# Side-chain changes in a minibinder against an Amycolatopsis protein

The target is a tRNA wybutosine-synthesis domain-containing protein from Amycolatopsis, or possibly one domain of it.

Target sequence: MQDVHADLASEADILAELIRANEGTVMLPVGRSITAHLAELTVIARRIVLSVEGDESAVAPRITNSGMLGDAVVAWRSEHRKATDLLATATADIPWPGGAMKPSVLAAALLTAVFARGQDIADALGTRLERNDSVGHVAYYGVRTRDAAYAGHGEPPAGPFRFEFTAPSGARWDFGPPDAADRIAGPAEDFCLMFTGRRPLTGLAVTATGGEAVRWLGLAQVRRDPFWTSEVD

Starting binder sequence: SKKKYYDELSKEERAKLMKKMQKKANKKLKKILKKMRKEGKLTEEEIQRLAPDFYMSLMVMIIFVEFDKADKEAEN

Folding the sequences together gives this model.
Amino acid sequence: MQDVHADLASEADILAELIRANEGTVMLPVGRSITAHLAELTVIARRIVLSVEGDESAVAPRITNSGMLGDAVVAWRSEHRKATDLLATATADIPWPGGAMKPSVLAAALLTAVFARGQDIADALGTRLERNDSVGHVAYYGVRTRDAAYAGHGEPPAGPFRFEFTAPSGARWDFGPPDAADRIAGPAEDFCLMFTGRRPLTGLAVTATGGEAVRWLGLAQVRRDPFWTSEVD
Amino acid sequence: SKKKYYDELSKEERAKLMKKMQKKANKKLKKILKKMRKEGKLTEEEIQRLAPDFYMSLMVMIIFVEFDKADKEAEN
């Protein structure tokens, strides 16, 4: 997989171009929806910037803009670039709720937020967002956060799962022991759409083998934002 | 005793760790909600609506911290 910081930069460019290419046909209600998704991404990026700069606030301040789509894109790209640059050059762990976080982990969380809200924007535009191998970082985020699905739902399973993903390029990405009885498999993009709650399982090619993997799959379909702030949800 | 990657933990080890993480998340959530009430920027209704999202975000981040700790210990 490519460096997550490079993918943060390139994925922001891709999303901005998607919006630019389709903005000429955007009706007002759709434009307001896209602006709200961009506002959430802006708040997330700003929270990272503030944390790197030592701000102790648990709640990132909202960034107000004119409500014009173009202004929202500019504001988002400004904060996203700051966050990406700071994470790429950070040499120390960053203060964060729950404990100090590695810059690369926060970068993966930010990329996951861009993936999830990017899908919401593409859906609002009525267009397909072509995925690339950057989704590997998002898929790994889902793998690393497997046990979060069990919060409030009993105990996590005893053993690890095997995750077997097919990248958009066709590459294979495998995590966990090859002989695990509990297994999750499918296109990496579909796995990411599933665990972020952007698509129901019935429309995806994600499969589970083993009782614990099947149970997890039922629990994991919770709409997830890696950061706790959400104005649109 | 030997150190394990997070994915290699037994059922009992993971259950104990999950309980610890839930307790830590609840403690931090209480602090966040107290600070929000003191600052007066949000109504109590808004705070209660946001509390589950805060909890889930805290759980995710705490899991990342504990995962990283286990991996570092296993490498040493």

All structures and effects described here are computed predictions, and none has been tested by experiment.

## Binder contacts around target D147 and P97

M18→I, in binder helix 1, is computed to be unfavorable relative to the starting design, the first parent. Methionine rests against target D147 and P156, whereas the variant cannot be placed reliably on the target. The shorter, β-branched isoleucine may lack the necessary reach.

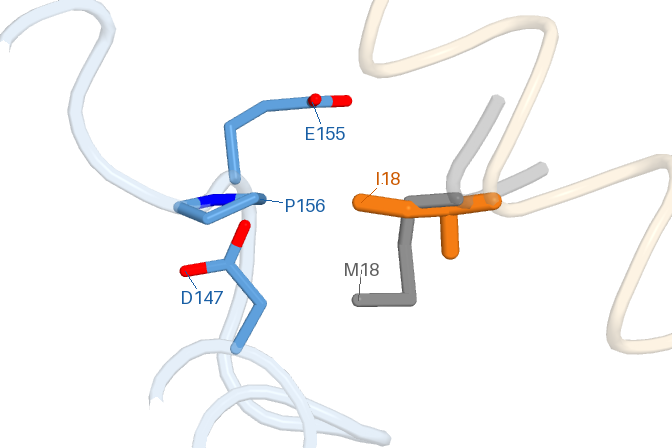
M18→I is shown with the old side chain in gray, the new in orange, and target D147, E155 and P156 in blue. Each close-up shows one of several predicted models, with close polar atoms joined by dashes; the text goes by what most predictions agree on, which may be fewer bonds.

The combination D7→N/L58→A/D71→P is also computed to be unfavorable. In the parent, L58 in helix 2 meets target P97, while D7 and D71 only graze target P160 and R144, respectively. The variant has no dependable pose. Lost nonpolar contact or a proline disturbing helix 2 could be responsible, but the changes cannot be separated.

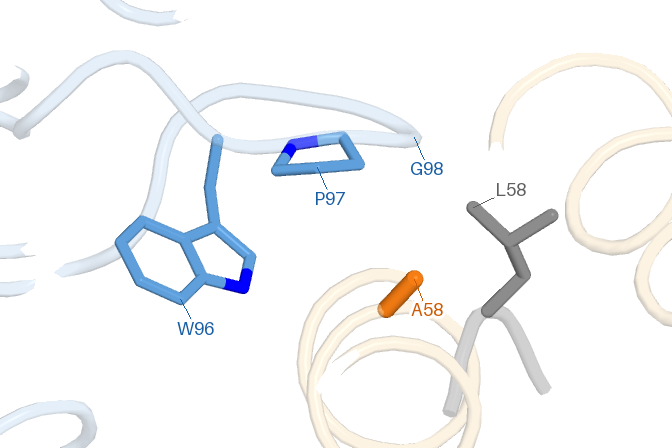
L58→A is shown beside target W96, P97 and G98.

In the binder's N-terminal loop, Y6→H is computed to be strongly favorable, and this variant becomes the parent. Tyrosine lies against target D147 and hydrogen-bonds to it; histidine merely brushes target R144. The binder shifts, bringing its D7 to target G176 and its R14 to target G159, and its K28 gains a hydrogen bond to the target G98 backbone. Removing tyrosine may allow a better overall fit.

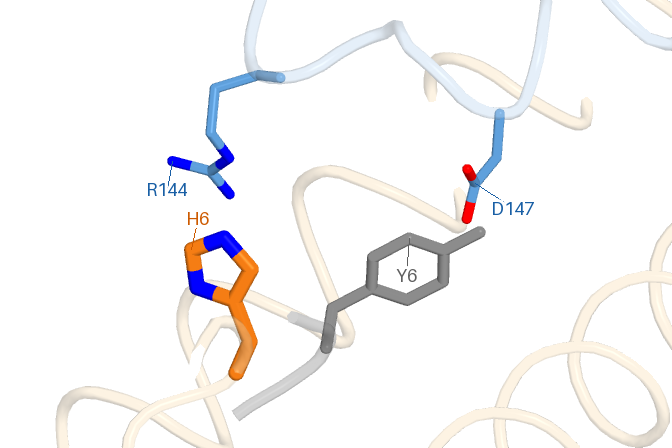
Y6→H is shown with target R144 and D147.

Q22→Y, in helix 1, is computed to be strongly unfavorable. Glutamine scarcely reaches target P156, and the tyrosine variant yields no reliable pose. The ring may be too bulky here, although the contacts do not establish a cause.

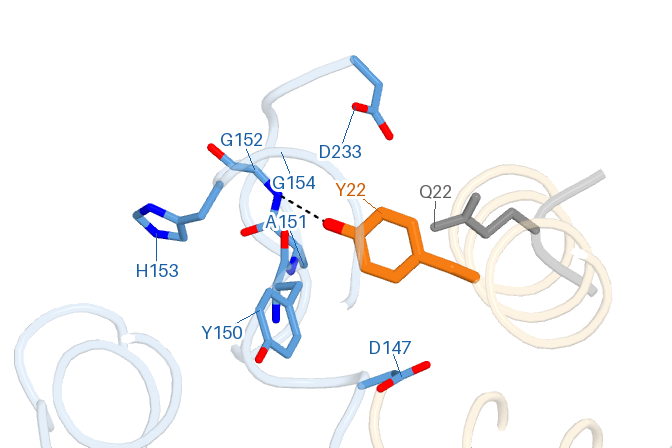
Q22→Y is shown near target D147, Y150 to G154, and D233.

## Helix 2 and the N-terminal loop

The computed effect of F54→I, in helix 2, is unfavorable. Phenylalanine spans target A58, P97 and W228, while isoleucine retains only W228 in a shifted pose. The broad ring probably bridges these target loops better than a smaller, branched side chain.

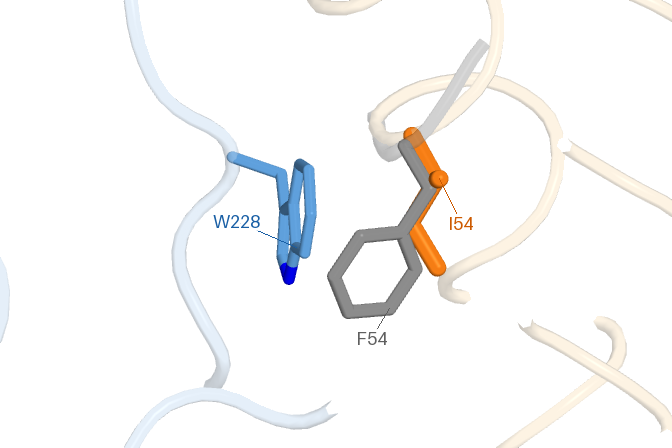
F54→I is shown beside target W228, with the parent superposed on the variant's pose.

Although chemically conservative, M56→L in helix 2 is computed to be strongly unfavorable. Methionine contacts target A148 and R224; leucine only skims target A148 and A151, and the binder moves. The site appears to suit a long, flexible, unbranched side chain.

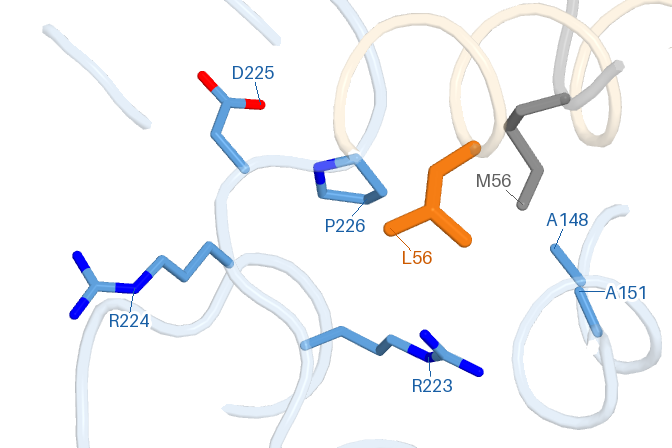
M56→L is shown with target A148, A151 and R223 to P226.

Further along helix 2, M61→V is computed to be favorable and is carried forward. Both residues contact target W96, G98, G99 and M101, but valine exchanges target A100 for P226. As the pose adjusts, binder R14 gains a hydrogen bond to the target P157 backbone and binder M18 reaches target Y150. Compact valine may fit better between the two target loops.

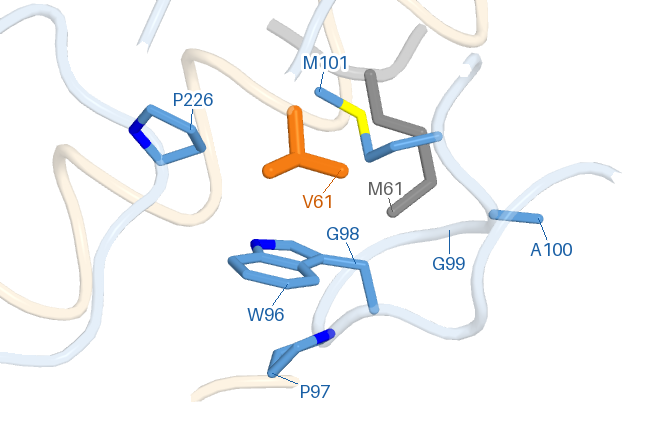
M61→V is shown among target W96 to M101 and P226.

Restoring the loop tyrosine with H6→Y is computed to be strongly unfavorable. Histidine has no persistent target contact in this parent, while tyrosine regains its packing and hydrogen bond with target D147. These contacts do not explain the penalty, but both directions of the exchange agree: an added hydrogen bond need not improve a design.

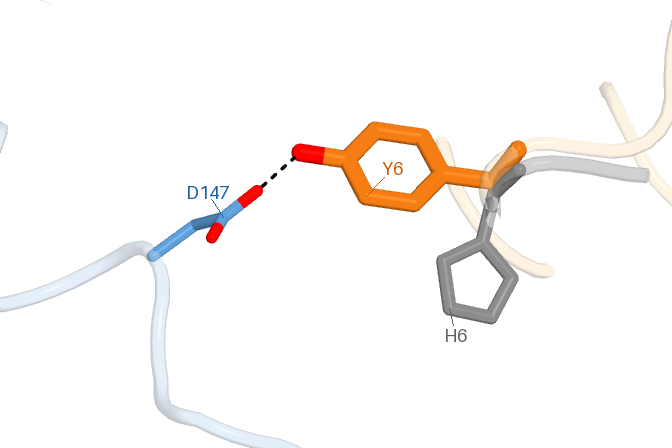
H6→Y is shown next to target D147.

F64→L, in helix 2, is computed to be roughly neutral, so the parent stays. Phenylalanine contacts target V105, Y141, R144 and T145, and leucine keeps the last two. An aromatic ring seems dispensable against this helical surface.

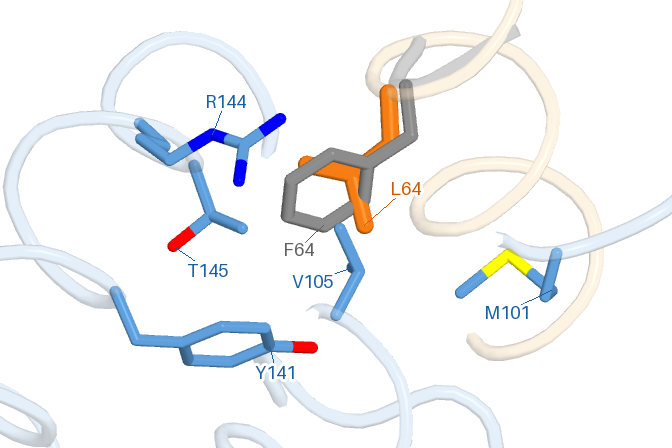
F64→L is shown with target M101, V105, Y141, R144 and T145.

A strongly unfavorable effect is computed for V61→A. Valine touches target W96, G98, G99, M101 and P226, of which alanine reaches only M101. Together with the methionine comparison, this suggests a size optimum, with alanine leaving the site underfilled.

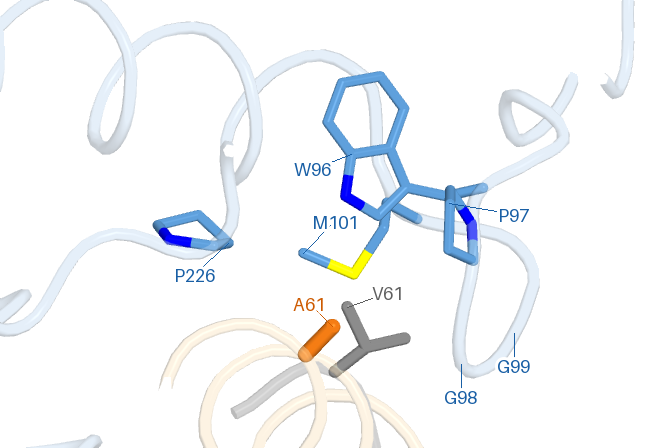
V61→A is shown with target W96 to G99, M101 and P226.

Binder S57→Q, also in helix 2, is computed to be strongly unfavorable. Serine hydrogen-bonds to the target backbone at D225 and F227 and lies against P226. Glutamine adds contact with target W228 but loses the D225 bond, and distant contacts made by binder D7, R14 and M18 also lapse. A short hydroxyl side chain probably suits this close approach to the backbone.

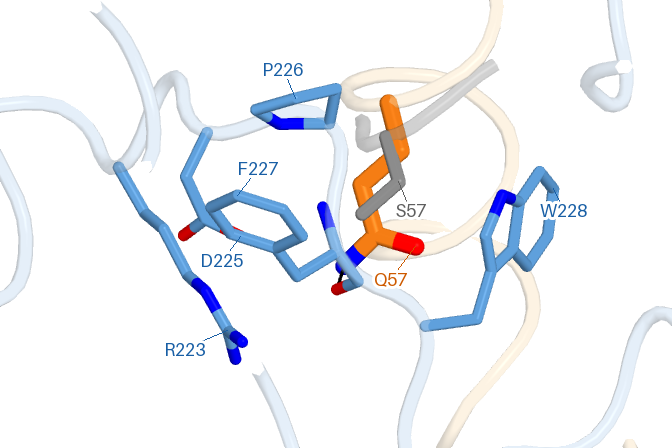
Binder S57→Q is shown beside target R223 and D225 to W228.

## The target D147 region and surrounding loops

For R14→Q in helix 1, the computed outcome is strongly unfavorable. Arginine forms a salt bridge with target D147, touches target P156 and hydrogen-bonds to the target P157 backbone; the variant has no trustworthy placement. These interactions apparently outweigh any repulsion from nearby target R146.

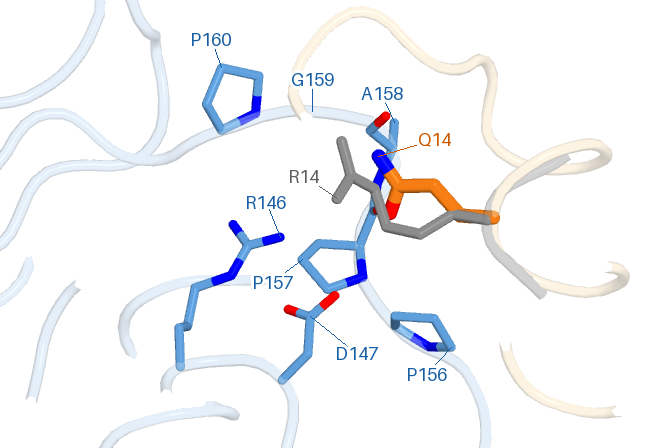
R14→Q is shown with target R146, D147 and P156 to P160, with the variant superposed on the parent's pose.

The combination D7→L/F64→L/F67→A is computed to be favorable and becomes the parent. In the binder loop, D7 touches target P160, whereas L7 settles against target V143, F175 and G176. In helix 2, L64 keeps all of phenylalanine's partners, and A67 gives up the contact of F67 with target D147. Leucine suits the nonpolar patch near position 7, but that change is never tested alone. Because F64→L is neutral by itself, the gain presumably comes from the other changes or from the combination.

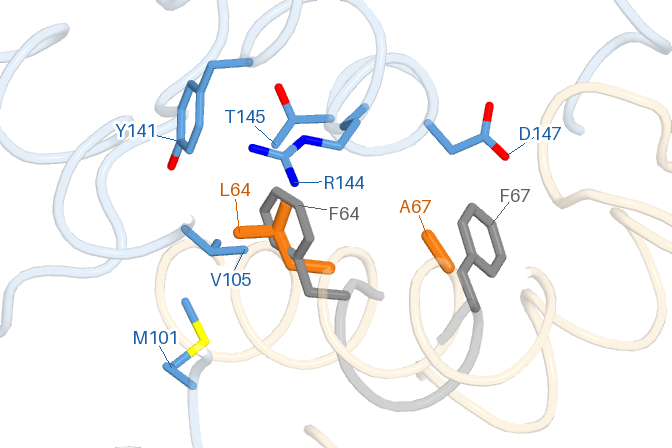
F64→L and F67→A are shown with target M101, V105, Y141, R144, T145 and D147.

Against this parent, R14→N is computed to be unfavorable. Arginine lies along target R146, P157 and G159 and pairs with target D147. Asparagine touches target P156 and hydrogen-bonds to the target P157 backbone, which apparently does not make up for the lost salt bridge and packing.

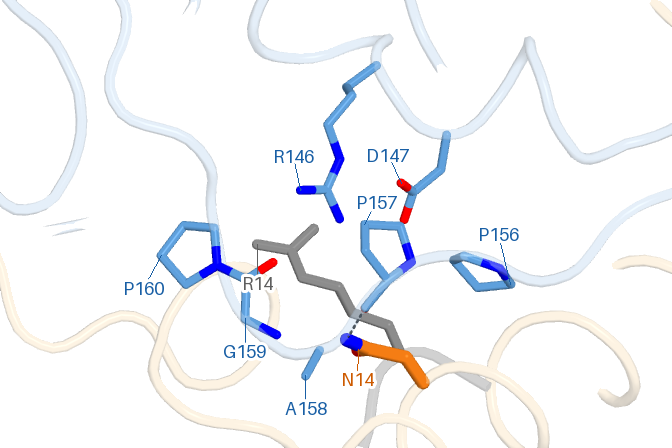
R14→N is shown near target R146, D147 and P156 to P160.

The charge reversal K35→E, in helix 1, is computed to be about neutral and is not retained. Lysine touches target A58, while glutamate has no lasting partner, and the salt bridge from binder D53 to target R223 also disappears. Neither interaction seems decisive.

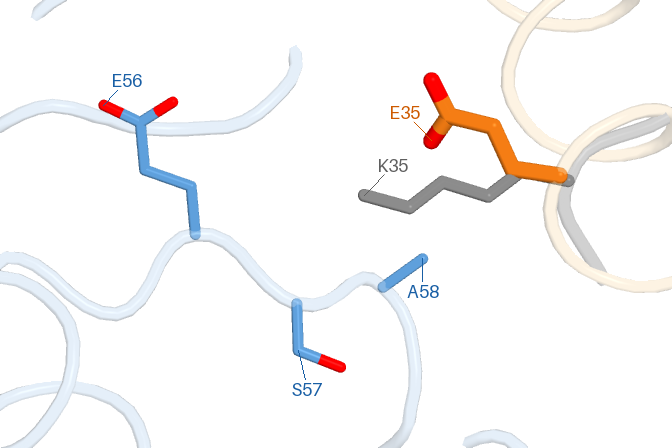
K35→E is shown beside target E56, S57 and A58.

R14→Y is computed to be strongly unfavorable. No reliable pose emerges to compare with the parent's, in which arginine pairs with target D147. Tyrosine, like glutamine and asparagine, lacks the positive charge, a plausible shared cause, though one that leaves the milder asparagine result unexplained.

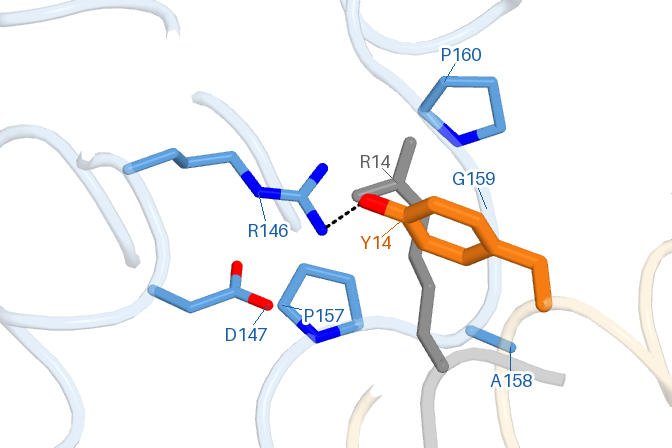
R14→Y is shown with target R146, D147 and P157 to P160.

Together, the helix 2 changes D53→Y/F54→I/V61→A are computed to be strongly unfavorable. Y53 loses aspartate's salt bridge to target R223, I54 keeps the contact with target W228, and A61 only grazes the site that valine fills between target W96, M101 and P226. The latter two changes are each unfavorable alone in earlier parents, so the role of D53→Y remains unknown.

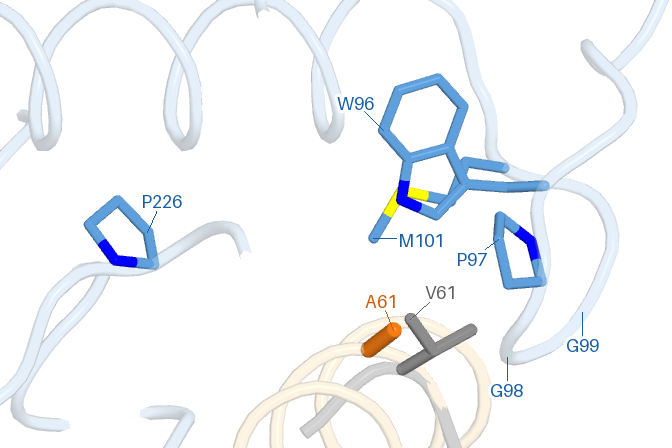
V61→A is shown among target W96 to G99, M101 and P226.

## The whole interface

The best design overall carries Y6→H/D7→L/M61→V/F64→L/F67→A. It is computed to be strongly favorable relative to the start, and its interface is predicted with confidence.

Final binder sequence: SKKKYHLELSKEERAKLMKKMQKKANKKLKKILKKMRKEGKLTEEEIQRLAPDFYMSLMVVIILVEADKADKEAEN

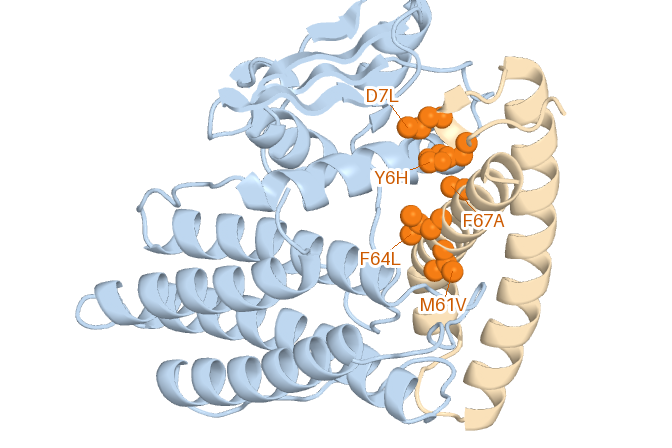
The final complex is shown with the target in pale blue, the binder in pale orange, and side chains that differ from the start as orange spheres.

The predictions favor a largely nonpolar face on binder helix 2 with closely matched side-chain sizes: aromatic F54 against target W228, flexible M56 against target A148, and compact V61 between target W96, M101 and P226. Small, polar binder S57 supplies hydrogen bonding to the target backbone at D225, while position 64 accepts leucine or phenylalanine.

On helix 1, they favor positively charged R14 opposite target D147, with methionine at position 18; position 35 tolerates either charge. In the binder loop, histidine is preferred to tyrosine at position 6. Support for binder L7, L58 and A67 comes only from combined changes.

The predictions argue against tyrosine at binder positions 6 and 22, uncharged residues at 14, branched replacements for methionine at 18 and 56, isoleucine at 54, the longer glutamine at 57, and a side chain as small as alanine at 61.